# Substitutions in a minibinder against a ribbon-helix-helix domain-containing protein

The target site poses a mixed chemical problem. Its helices present a greasy, partly aromatic surface, which calls for burial, but arginines and acids crowd the edges, where a misplaced charge is costly. The target is a ribbon-helix-helix domain-containing protein from an unclassified Hyphomicrobium, and the binder is a 63-residue minibinder with three helices.

Target sequence: MLQQRSWREGVPSDGKRPTKRSVIIGKRRTSVIIEDVFWDGLKEMARRRRRTMNRVLLEIATTADEGQSLSSAIRVAVFLHFYDIARGHI

Starting binder sequence: KSLKEILEKEIERLLKEGKISEEEFKKVKEKYHLGSKGEGDDEEEIQKFVKELIKFAKEREKQ

Predicted structure:
Amino acid sequence: MLQQRSWREGVPSDGKRPTKRSVIIGKRRTSVIIEDVFWDGLKEMARRRRRTMNRVLLEIATTADEGQSLSSAIRVAVFLHFYDIARGHI
Amino acid sequence: KSLKEILEKEIERLLKEGKISEEEFKKVKEKYHLGSKGEGDDEEEIQKFVKELIKFAKEREKQ
Repeated sequence: MLQQRSWREGVPSDGKRPTKRSVIIGKRRTSVIIEDVFWDGLKEMARRRRRTMNRVLLEIATTADEGQSLSSAIRVAVFLHFYDIARGHI
Repeated sequence: KSLKEILEKEIERLLKEGKISEEEFKKVKEKYHLGSKGEGDDEEEIQKFVKELIKFAKEREKQ
């Protein structure tokens, strides 16, 4: 085995920290700070719904509680989406 | 509010609405430490749980 990368940090473990992501909500460009797992979940959620990331983000932003940050709303939306798929099987 | 507190409240809502069973509620809270104090390690466990949920959805779709 000559893979020097295997004994270094696994790249996925670095994704545990929130990372800044550029997004477009409606016509406004902004950013969200969020962990890789939730970002990846958001992408998968958009794919399953056959919608763009920006459209899913707009829907999340418009249904978020007043005072809830966009990052928080995304995390909750992603968790609930996939939890609903898995419930009764876990 | 922390991610853990928000998720705990949402899981409690699902229980009260009858969308999950008491066993599922208890299992989720115990397995992933929802409802306990603290951050850091608890945040990491929540992320692991979400990762498993995403993996489950992907595997189910392939079948």

On the target, F38, V76, F79, L80, F82, Y83 and I85 supply most of the nonpolar surface. R47, R48, R75 and R87 bring positive charge, while E35, E44 and D65 bring negative charge. No laboratory test stands behind what follows: the structures and the effects on binding are all model predictions. Each variant is compared with the working design, meaning the best design so far.

## 1. E44P

This substitution falls near the start of the binder's helix 3. Binding to the target is predicted to strengthen by a large margin, and P44 enters the working design. The replaced glutamate forms a salt bridge with the target's K16, whereas the proline has no steady target contact. Elsewhere, the binder's K19 now packs against R87 and its E24 hydrogen-bonds to Y83, while L3, E10 and I54 each lose a contact. These changes do not clearly explain so large a gain.

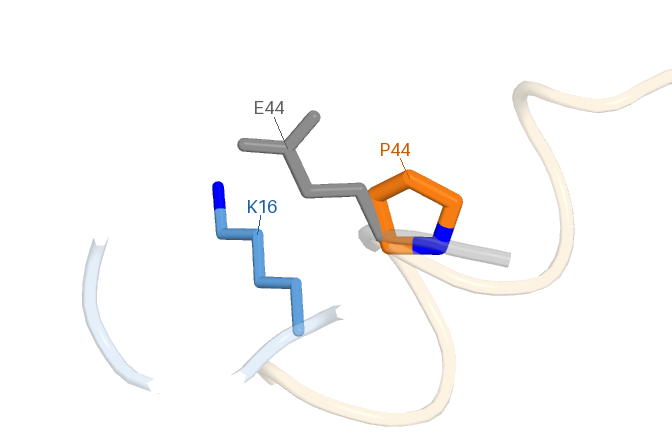
Close-up of E44P, with the old binder side chain in gray, the new one in orange and the target's K16 in blue. These views use one predicted model apiece and draw its polar contacts as dashes; the text goes by what most predictions agree on, which may be fewer bonds.

## 2. E61R

Position 61 lies near the C-terminal end of the binder's helix 3. Under this variant, the interaction with the target is predicted to be strongly disfavoured, so E61 stays. In the working design, E61 forms salt bridges with the target's R47 and R48, despite sitting near the like-charged E44. Arginine reverses the pattern, pairing with E44 but facing two arginines. The likely reason is this exchange of charges, which trades two attractions for one.

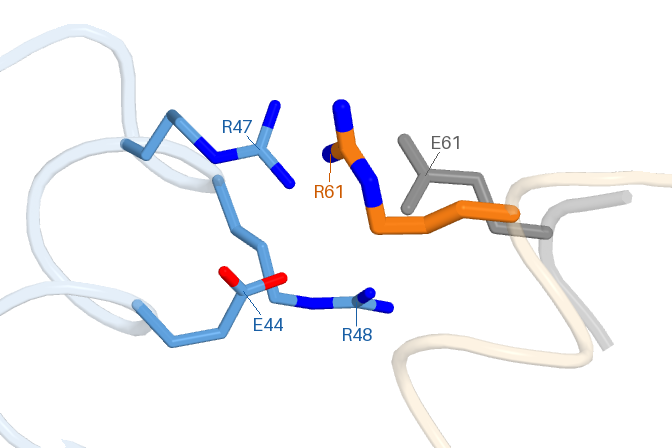
Close-up of E61R, with the target's E44, R47 and R48.

## 3. I11L + E43I

One substitution is in the binder's helix 1 and the other near the start of helix 3. Together they seem to hurt binding badly in the prediction, and neither is kept. I11 packs against the target's F79 and Y83; L11 keeps only Y83. At position 43, glutamate has no steady contact, while isoleucine rests against E35. The lost F79 contact may contribute, but the pair is tested only together, so the blame cannot be divided.

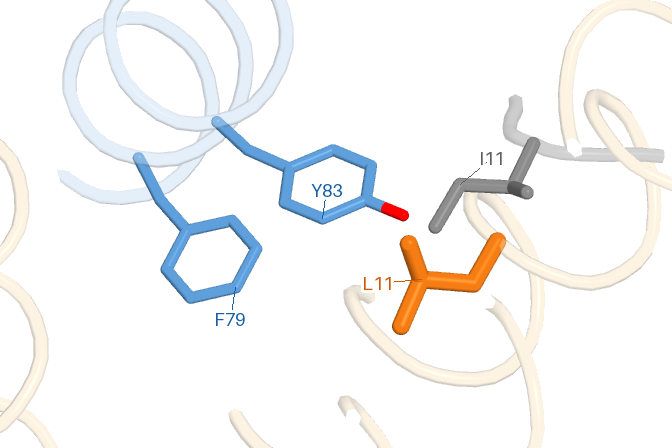
Close-up of the I11L substitution, with the target's F79 and Y83.

## 4. K19R + R60P

K19 sits in the loop after the binder's helix 1, and R60 near the end of helix 3. Once both substitutions are made, the interaction is predicted to be severely undermined, and the working design is unchanged. R19 keeps the backbone hydrogen bond to the target's R87 but loses the side-chain packing there. P60 loses R60's hydrogen bond to H89, as expected of a side chain with no polar group. The binder's E24 also loses its hydrogen bond to Y83. The two effects cannot be separated.

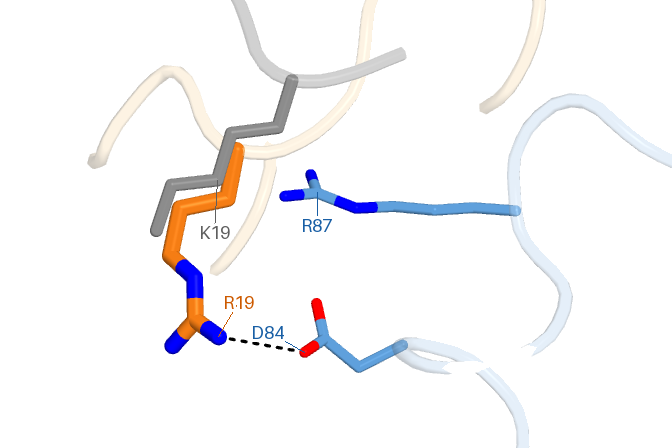
Close-up of the K19R substitution, with the target's D84 and R87.

## 5. I54N

This substitution is in the middle of the binder's helix 3. It is likely a major setback by the model's estimate, so I54 remains. The isoleucine packs against the target's F82, but the model does not place the asparagine side chain with confidence, leaving its new contacts unknown. A plausible reason is polarity: asparagine is a poor substitute for a greasy side chain beside an aromatic ring.

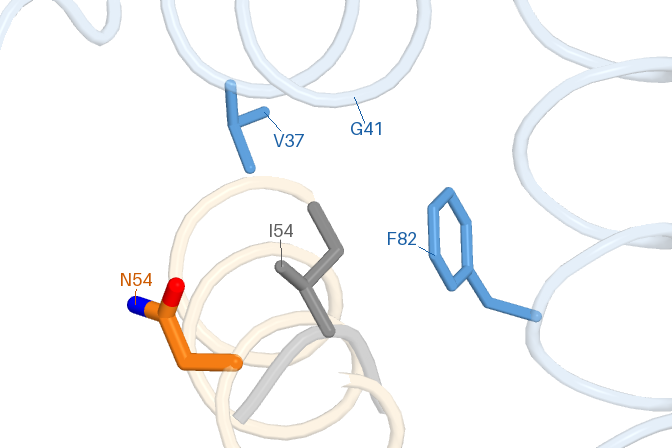
Close-up of I54N, laid onto the earlier design's pose, with the target's V37, G41 and F82.

## 6. I20D

Position 20 is in the loop between the binder's first two helices. Per the model, binding after this substitution moves sharply downward relative to the working design, which keeps I20. The isoleucine packs along the target's R87. An acid might be expected to pair with that arginine, but the aspartate's position is uncertain and no salt bridge can be claimed. The contacts therefore show what is given up, not why the predicted loss is so large.

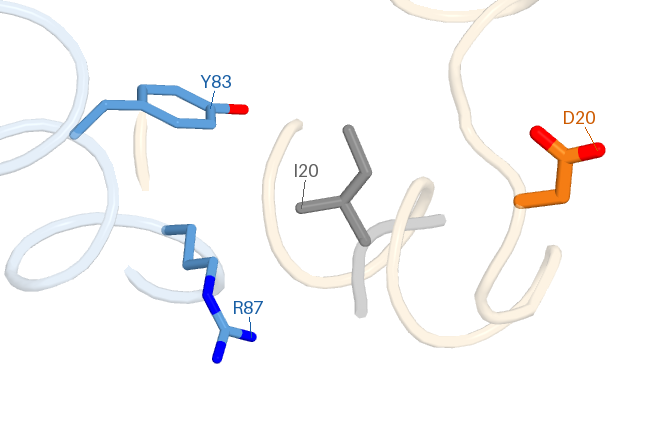
Close-up of I20D, laid onto the earlier design's pose, with the target's Y83 and R87.

## 7. V50I

This substitution adds a little nonpolar bulk in the middle of the binder's helix 3. It is predicted to weaken binding to the target greatly, and V50 is retained. Both side chains pack against the target's V37, F38 and F79, so the local contacts look alike. The differences lie in helix 1, where I6 and L7 lose V76 and I11 loses Y83, although L3 and E10 gain contacts. Perhaps the larger side chain is harder to accommodate here.

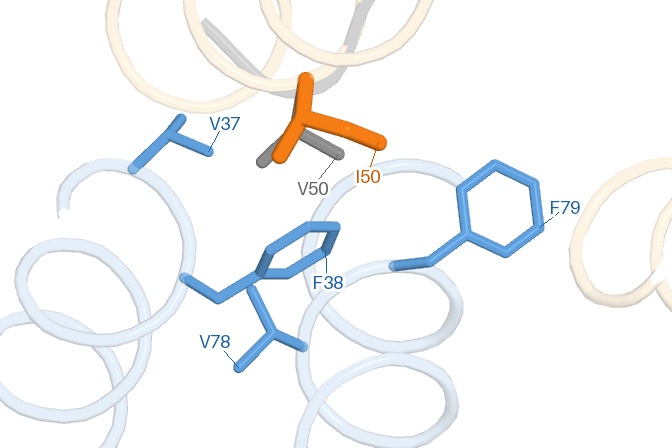
Close-up of V50I, with the target's V37, F38, V78 and F79.

## 8. I54M

Position 54 is revisited, this time with another nonpolar side chain. Under this variant, the interaction with the target is predicted to be favoured, and M54 joins the working design. The isoleucine packs against the target's F82; methionine keeps that contact and adds G41. The binder's V28 also gains I90, while K58 loses E44. Methionine's longer nonpolar side chain probably suits this surface, keeping the greasy character that asparagine lacks.

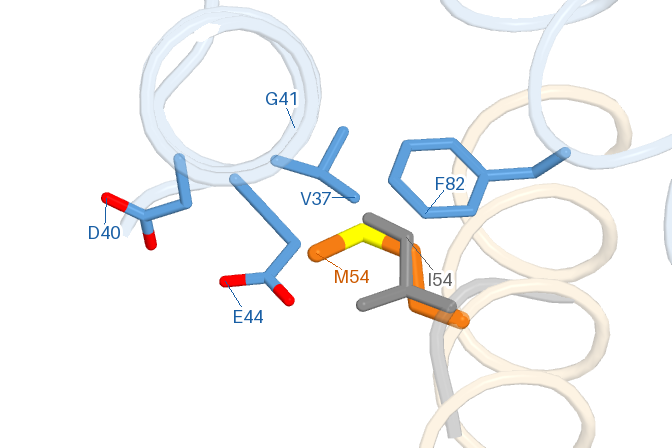
Close-up of I54M, with the target's V37, D40, G41, E44 and F82.

## 9. F49V + F56L

Both substitutions replace an aromatic residue on the binder's helix 3 with a smaller aliphatic one. As a pair they seem, in the prediction, to hurt binding greatly, and both phenylalanines stay. F49 packs against the target's F79, Y83 and I90, but V49 reaches only F79. F56 covers I85, A86 and H89, but L56 reaches only A86. Reduced size probably matters, though the share owed to each position is unknown.

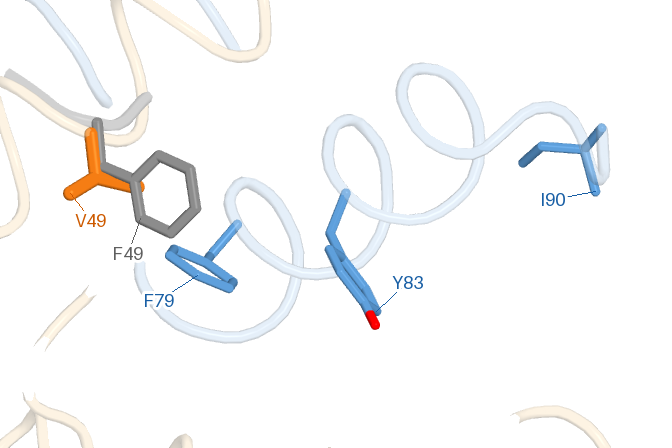
Close-up of the F49V substitution, with the target's F79, Y83 and I90.

## 10. I11K

This substitution puts a positive charge on the binder's helix 1. Once it is made, the interaction with the target is predicted to be severely undermined, so I11 remains. The isoleucine packs against the target's F79 and Y83, while the lysine has no steady target contact. The whole pose shifts as well: L7 loses V76, and both K19 and I20 lose their contacts with R87. A charged side chain is likely a poor match for this greasy, aromatic patch.

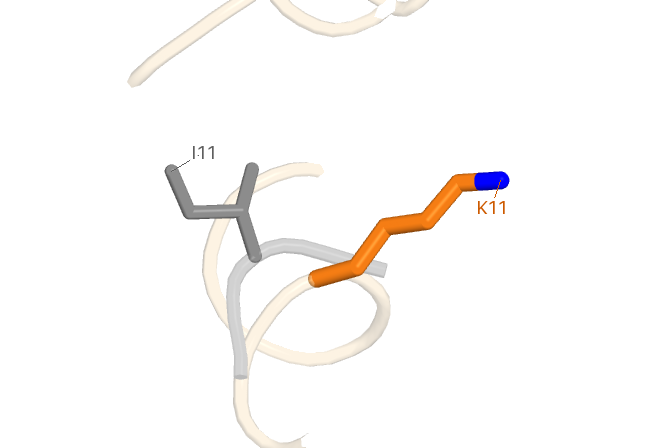
Close-up of I11K, with the old binder laid onto the new pose and no target residue near enough to be drawn.

## 11. E24F + D42M

One substitution is in the binder's helix 2 and the other near the start of helix 3. The pair is likely a serious setback, according to the model, and the working design stands. E24 hydrogen-bonds to the target's Y83 and to the backbone of G88, and it also packs against R87. D42 lies near the like-charged E35. Neither new side chain is placed reliably. Phenylalanine cannot replace the glutamate's side-chain hydrogen bonds, which may explain part of the loss, but the pair does not isolate it.

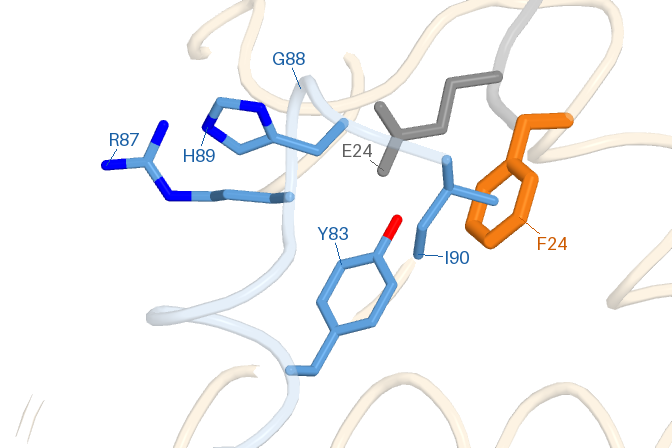
Close-up of the E24F substitution, laid onto the earlier design's pose, with the target's Y83, R87, G88, H89 and I90.

## 12. A57G

This substitution removes a single methyl group from the binder's helix 3. Per the model, binding moves far downward relative to the working design, and A57 is kept. The alanine packs against the target's F82 and I85, and its backbone hydrogen-bonds to R48. Glycine preserves the backbone bond but loses the packing. K19 and E24 also lose contacts, while V28, I46 and R60 gain some. The missing nonpolar methyl group is a likely contributor.

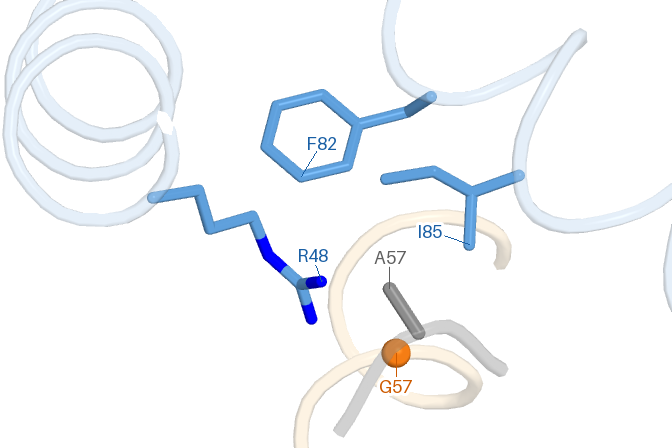
Close-up of A57G, with the target's R48, F82 and I85.

## 13. R60K

This substitution keeps a positive charge near the end of the binder's helix 3. It is predicted to leave binding to the target about as it is, and the working design retains R60. The arginine hydrogen-bonds to the target's H89; the lysine loses that bond and makes only slight contact with I85. E24 also stops packing against R87. The hydrogen bond to H89 therefore seems to carry little weight in the prediction, at least when the charge is preserved.

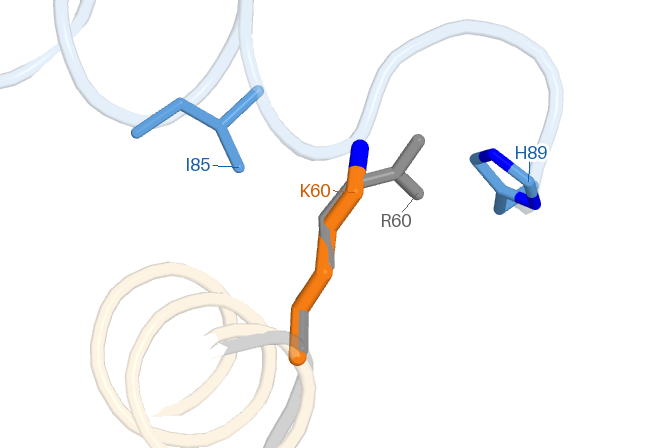
Close-up of R60K, with the target's I85 and H89.

## 14. L14I

This substitution exchanges one aliphatic side chain for another of the same size on the binder's helix 1. Under this variant, the interaction with the target is predicted to be strongly disfavoured, so L14 stays. The leucine packs against the target's Y83, but the isoleucine has only marginal contact with L80 and R87. V28 loses I90, and Q47 loses its packing on K16. Since size and polarity barely change, the difference in side-chain shape may be what matters.

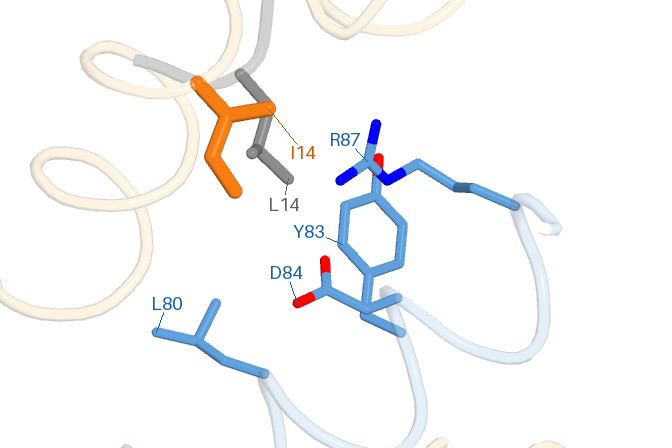
Close-up of L14I, with the target's L80, Y83, D84 and R87.

## 15. V28I

This substitution slightly enlarges a nonpolar side chain on the binder's helix 2. In the prediction it seems to hurt binding greatly, and V28 is retained. The valine packs against the target's I90, whereas the isoleucine has no steady target contact. Losses also appear in helix 1: I11 no longer packs against F79 or Y83, and E10 loses L80. L3 gains F38. The added bulk may be poorly tolerated, though the contacts do not prove it.

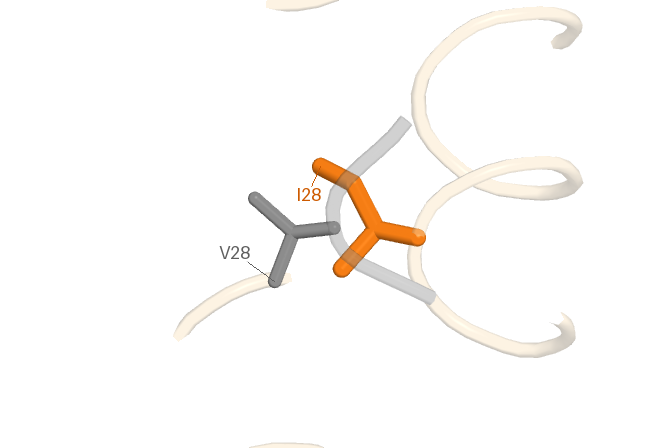
Close-up of V28I, with the old binder laid onto the new pose and no target residue near enough to be drawn.

## 16. Q47R + R60E

Both substitutions alter charge on the binder's helix 3. Once they are made, the interaction with the target is predicted to be severely undermined, and neither is carried forward. Q47 hydrogen-bonds to the backbone of the target's K16 and packs against K16, E35, V37 and F38. R60 hydrogen-bonds to H89. Both new side chains are uncertain in position. An arginine near K16 would bring like charges together, a possible cost, but the result belongs to the pair.

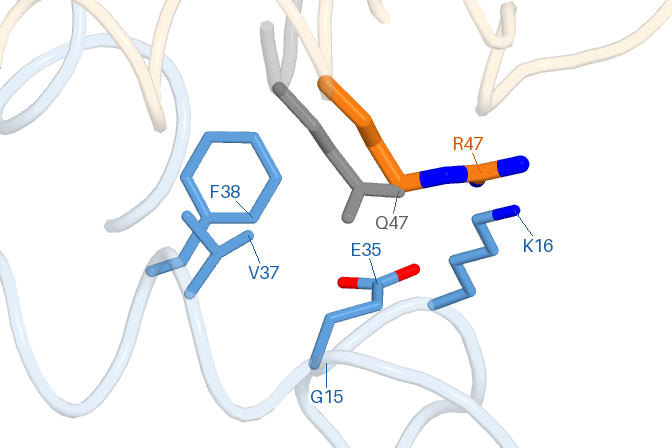
Close-up of the Q47R substitution, with the target's G15, K16, E35, V37 and F38.

## 17. L3D + E43V

One substitution puts an acid near the start of the binder's helix 1, and the other puts a nonpolar residue near the start of helix 3. Together they are likely an improvement, by the model's estimate, and both enter the working design. L3 packs against the target's R75; D3 instead forms a salt bridge with R75 and a hydrogen bond to S72. E43 has no steady contact, while V43 packs against F38 and R75. K9 also gains a salt bridge with D65. Opposite charges at D3 and R75 plausibly help, but neither substitution can claim the gain alone.

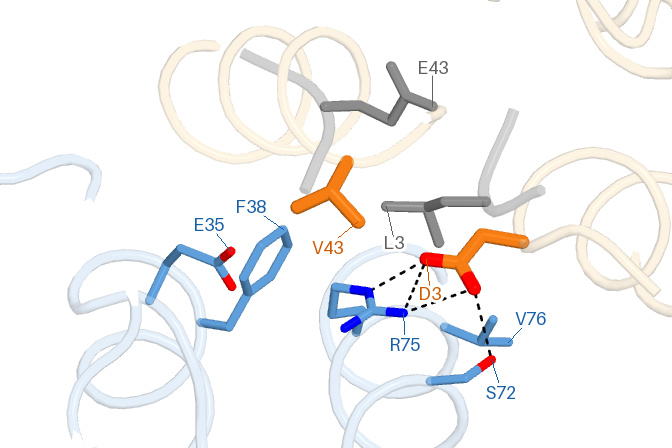
Close-up of L3D and E43V, with the target's E35, F38, S72, R75 and V76.

## 18. A57L

Position 57 is revisited, now with a larger nonpolar side chain. Per the model, binding moves downward relative to the working design, and A57 remains. Leucine still packs against the target's F82 and I85, but the backbone hydrogen bond to R48 disappears. V50 also loses F38 and F79, and V43 loses R75, despite a new salt bridge between the binder's D41 and R75. The extra bulk probably disturbs an arrangement that suits alanine.

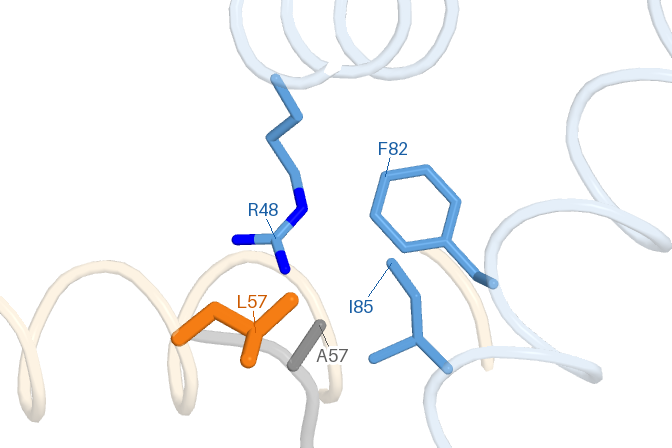
Close-up of A57L, with the target's R48, F82 and I85.

## 19. Q47E + E61L

Both substitutions are on the binder's helix 3, one adding a negative charge and the other removing one. The pair is predicted to weaken binding to the target greatly, and the working design is unchanged. E47 packs against the target's E35, V37 and F38, just as Q47 does. L61 packs against R48 but loses E61's salt bridges with R47 and R48, which an uncharged side chain cannot form. That loss may weigh heavily, though the pair leaves the division open.

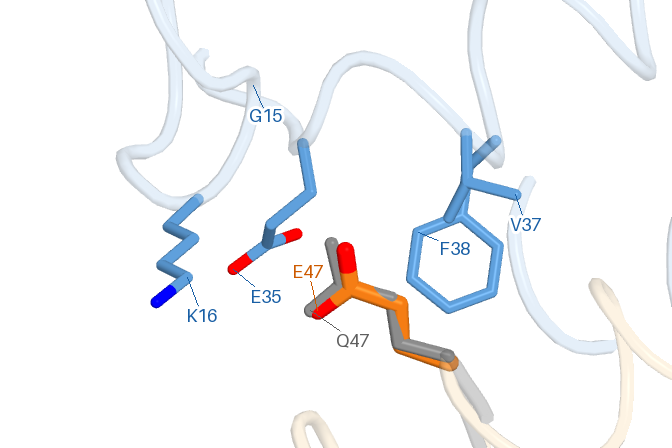
Close-up of the Q47E substitution, with the target's G15, K16, E35, V37 and F38.

## Final design

The overall best is the design reached with L3D + E43V, which also carries E44P and I54M. It is predicted to bind far better than the starting design.

Final binder sequence: KSDKEILEKEIERLLKEGKISEEEFKKVKEKYHLGSKGEGDDVPEIQKFVKELMKFAKEREKQ

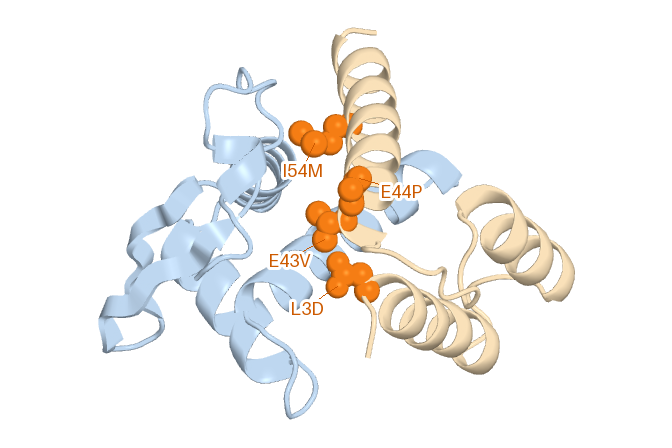
The whole final complex, with the target in pale blue, the binder in pale orange and the side chains that differ from the start as orange spheres.

## What this target wants from a binder

The predictions favor a nonpolar core with carefully placed charge around it. On the binder's helix 1, I11 and L14 face the target's aromatic and aliphatic surface. Lysine at 11 and isoleucine at 14 are each strongly disfavoured, so both greasy character and shape appear to matter. V28 on helix 2 and V50 on helix 3 favor valine over the slightly larger isoleucine.

Further along helix 3, position 54 favors a nonpolar side chain, with methionine ahead of isoleucine and asparagine strongly disfavoured. Position 57 favors alanine: glycine gives up packing, and leucine appears too large. F49 and F56 provide broad aromatic contact, but they are replaced only together, so their separate importance remains open. In the loop, I20 is favored over aspartate, even with the target's R87 nearby.

Charge works best where it has a clear partner. E61 faces the target's R47 and R48, and both variants that remove its negative charge do badly, although one also changes Q47. D3 opposite R75 and V43 against F38 form a favorable pair whose credit cannot be split. Q47 and E24 make useful-looking contacts, but their replacements are tested only in combination. R60 tolerates lysine, while its proline and glutamate variants are likewise confounded. Proline at 44 is strongly favored for reasons the contacts leave unclear.

The predictions advise against placing polar or charged groups in the greasy center, reversing charge beside the target's arginines, or assuming that a slightly larger nonpolar side chain will fit.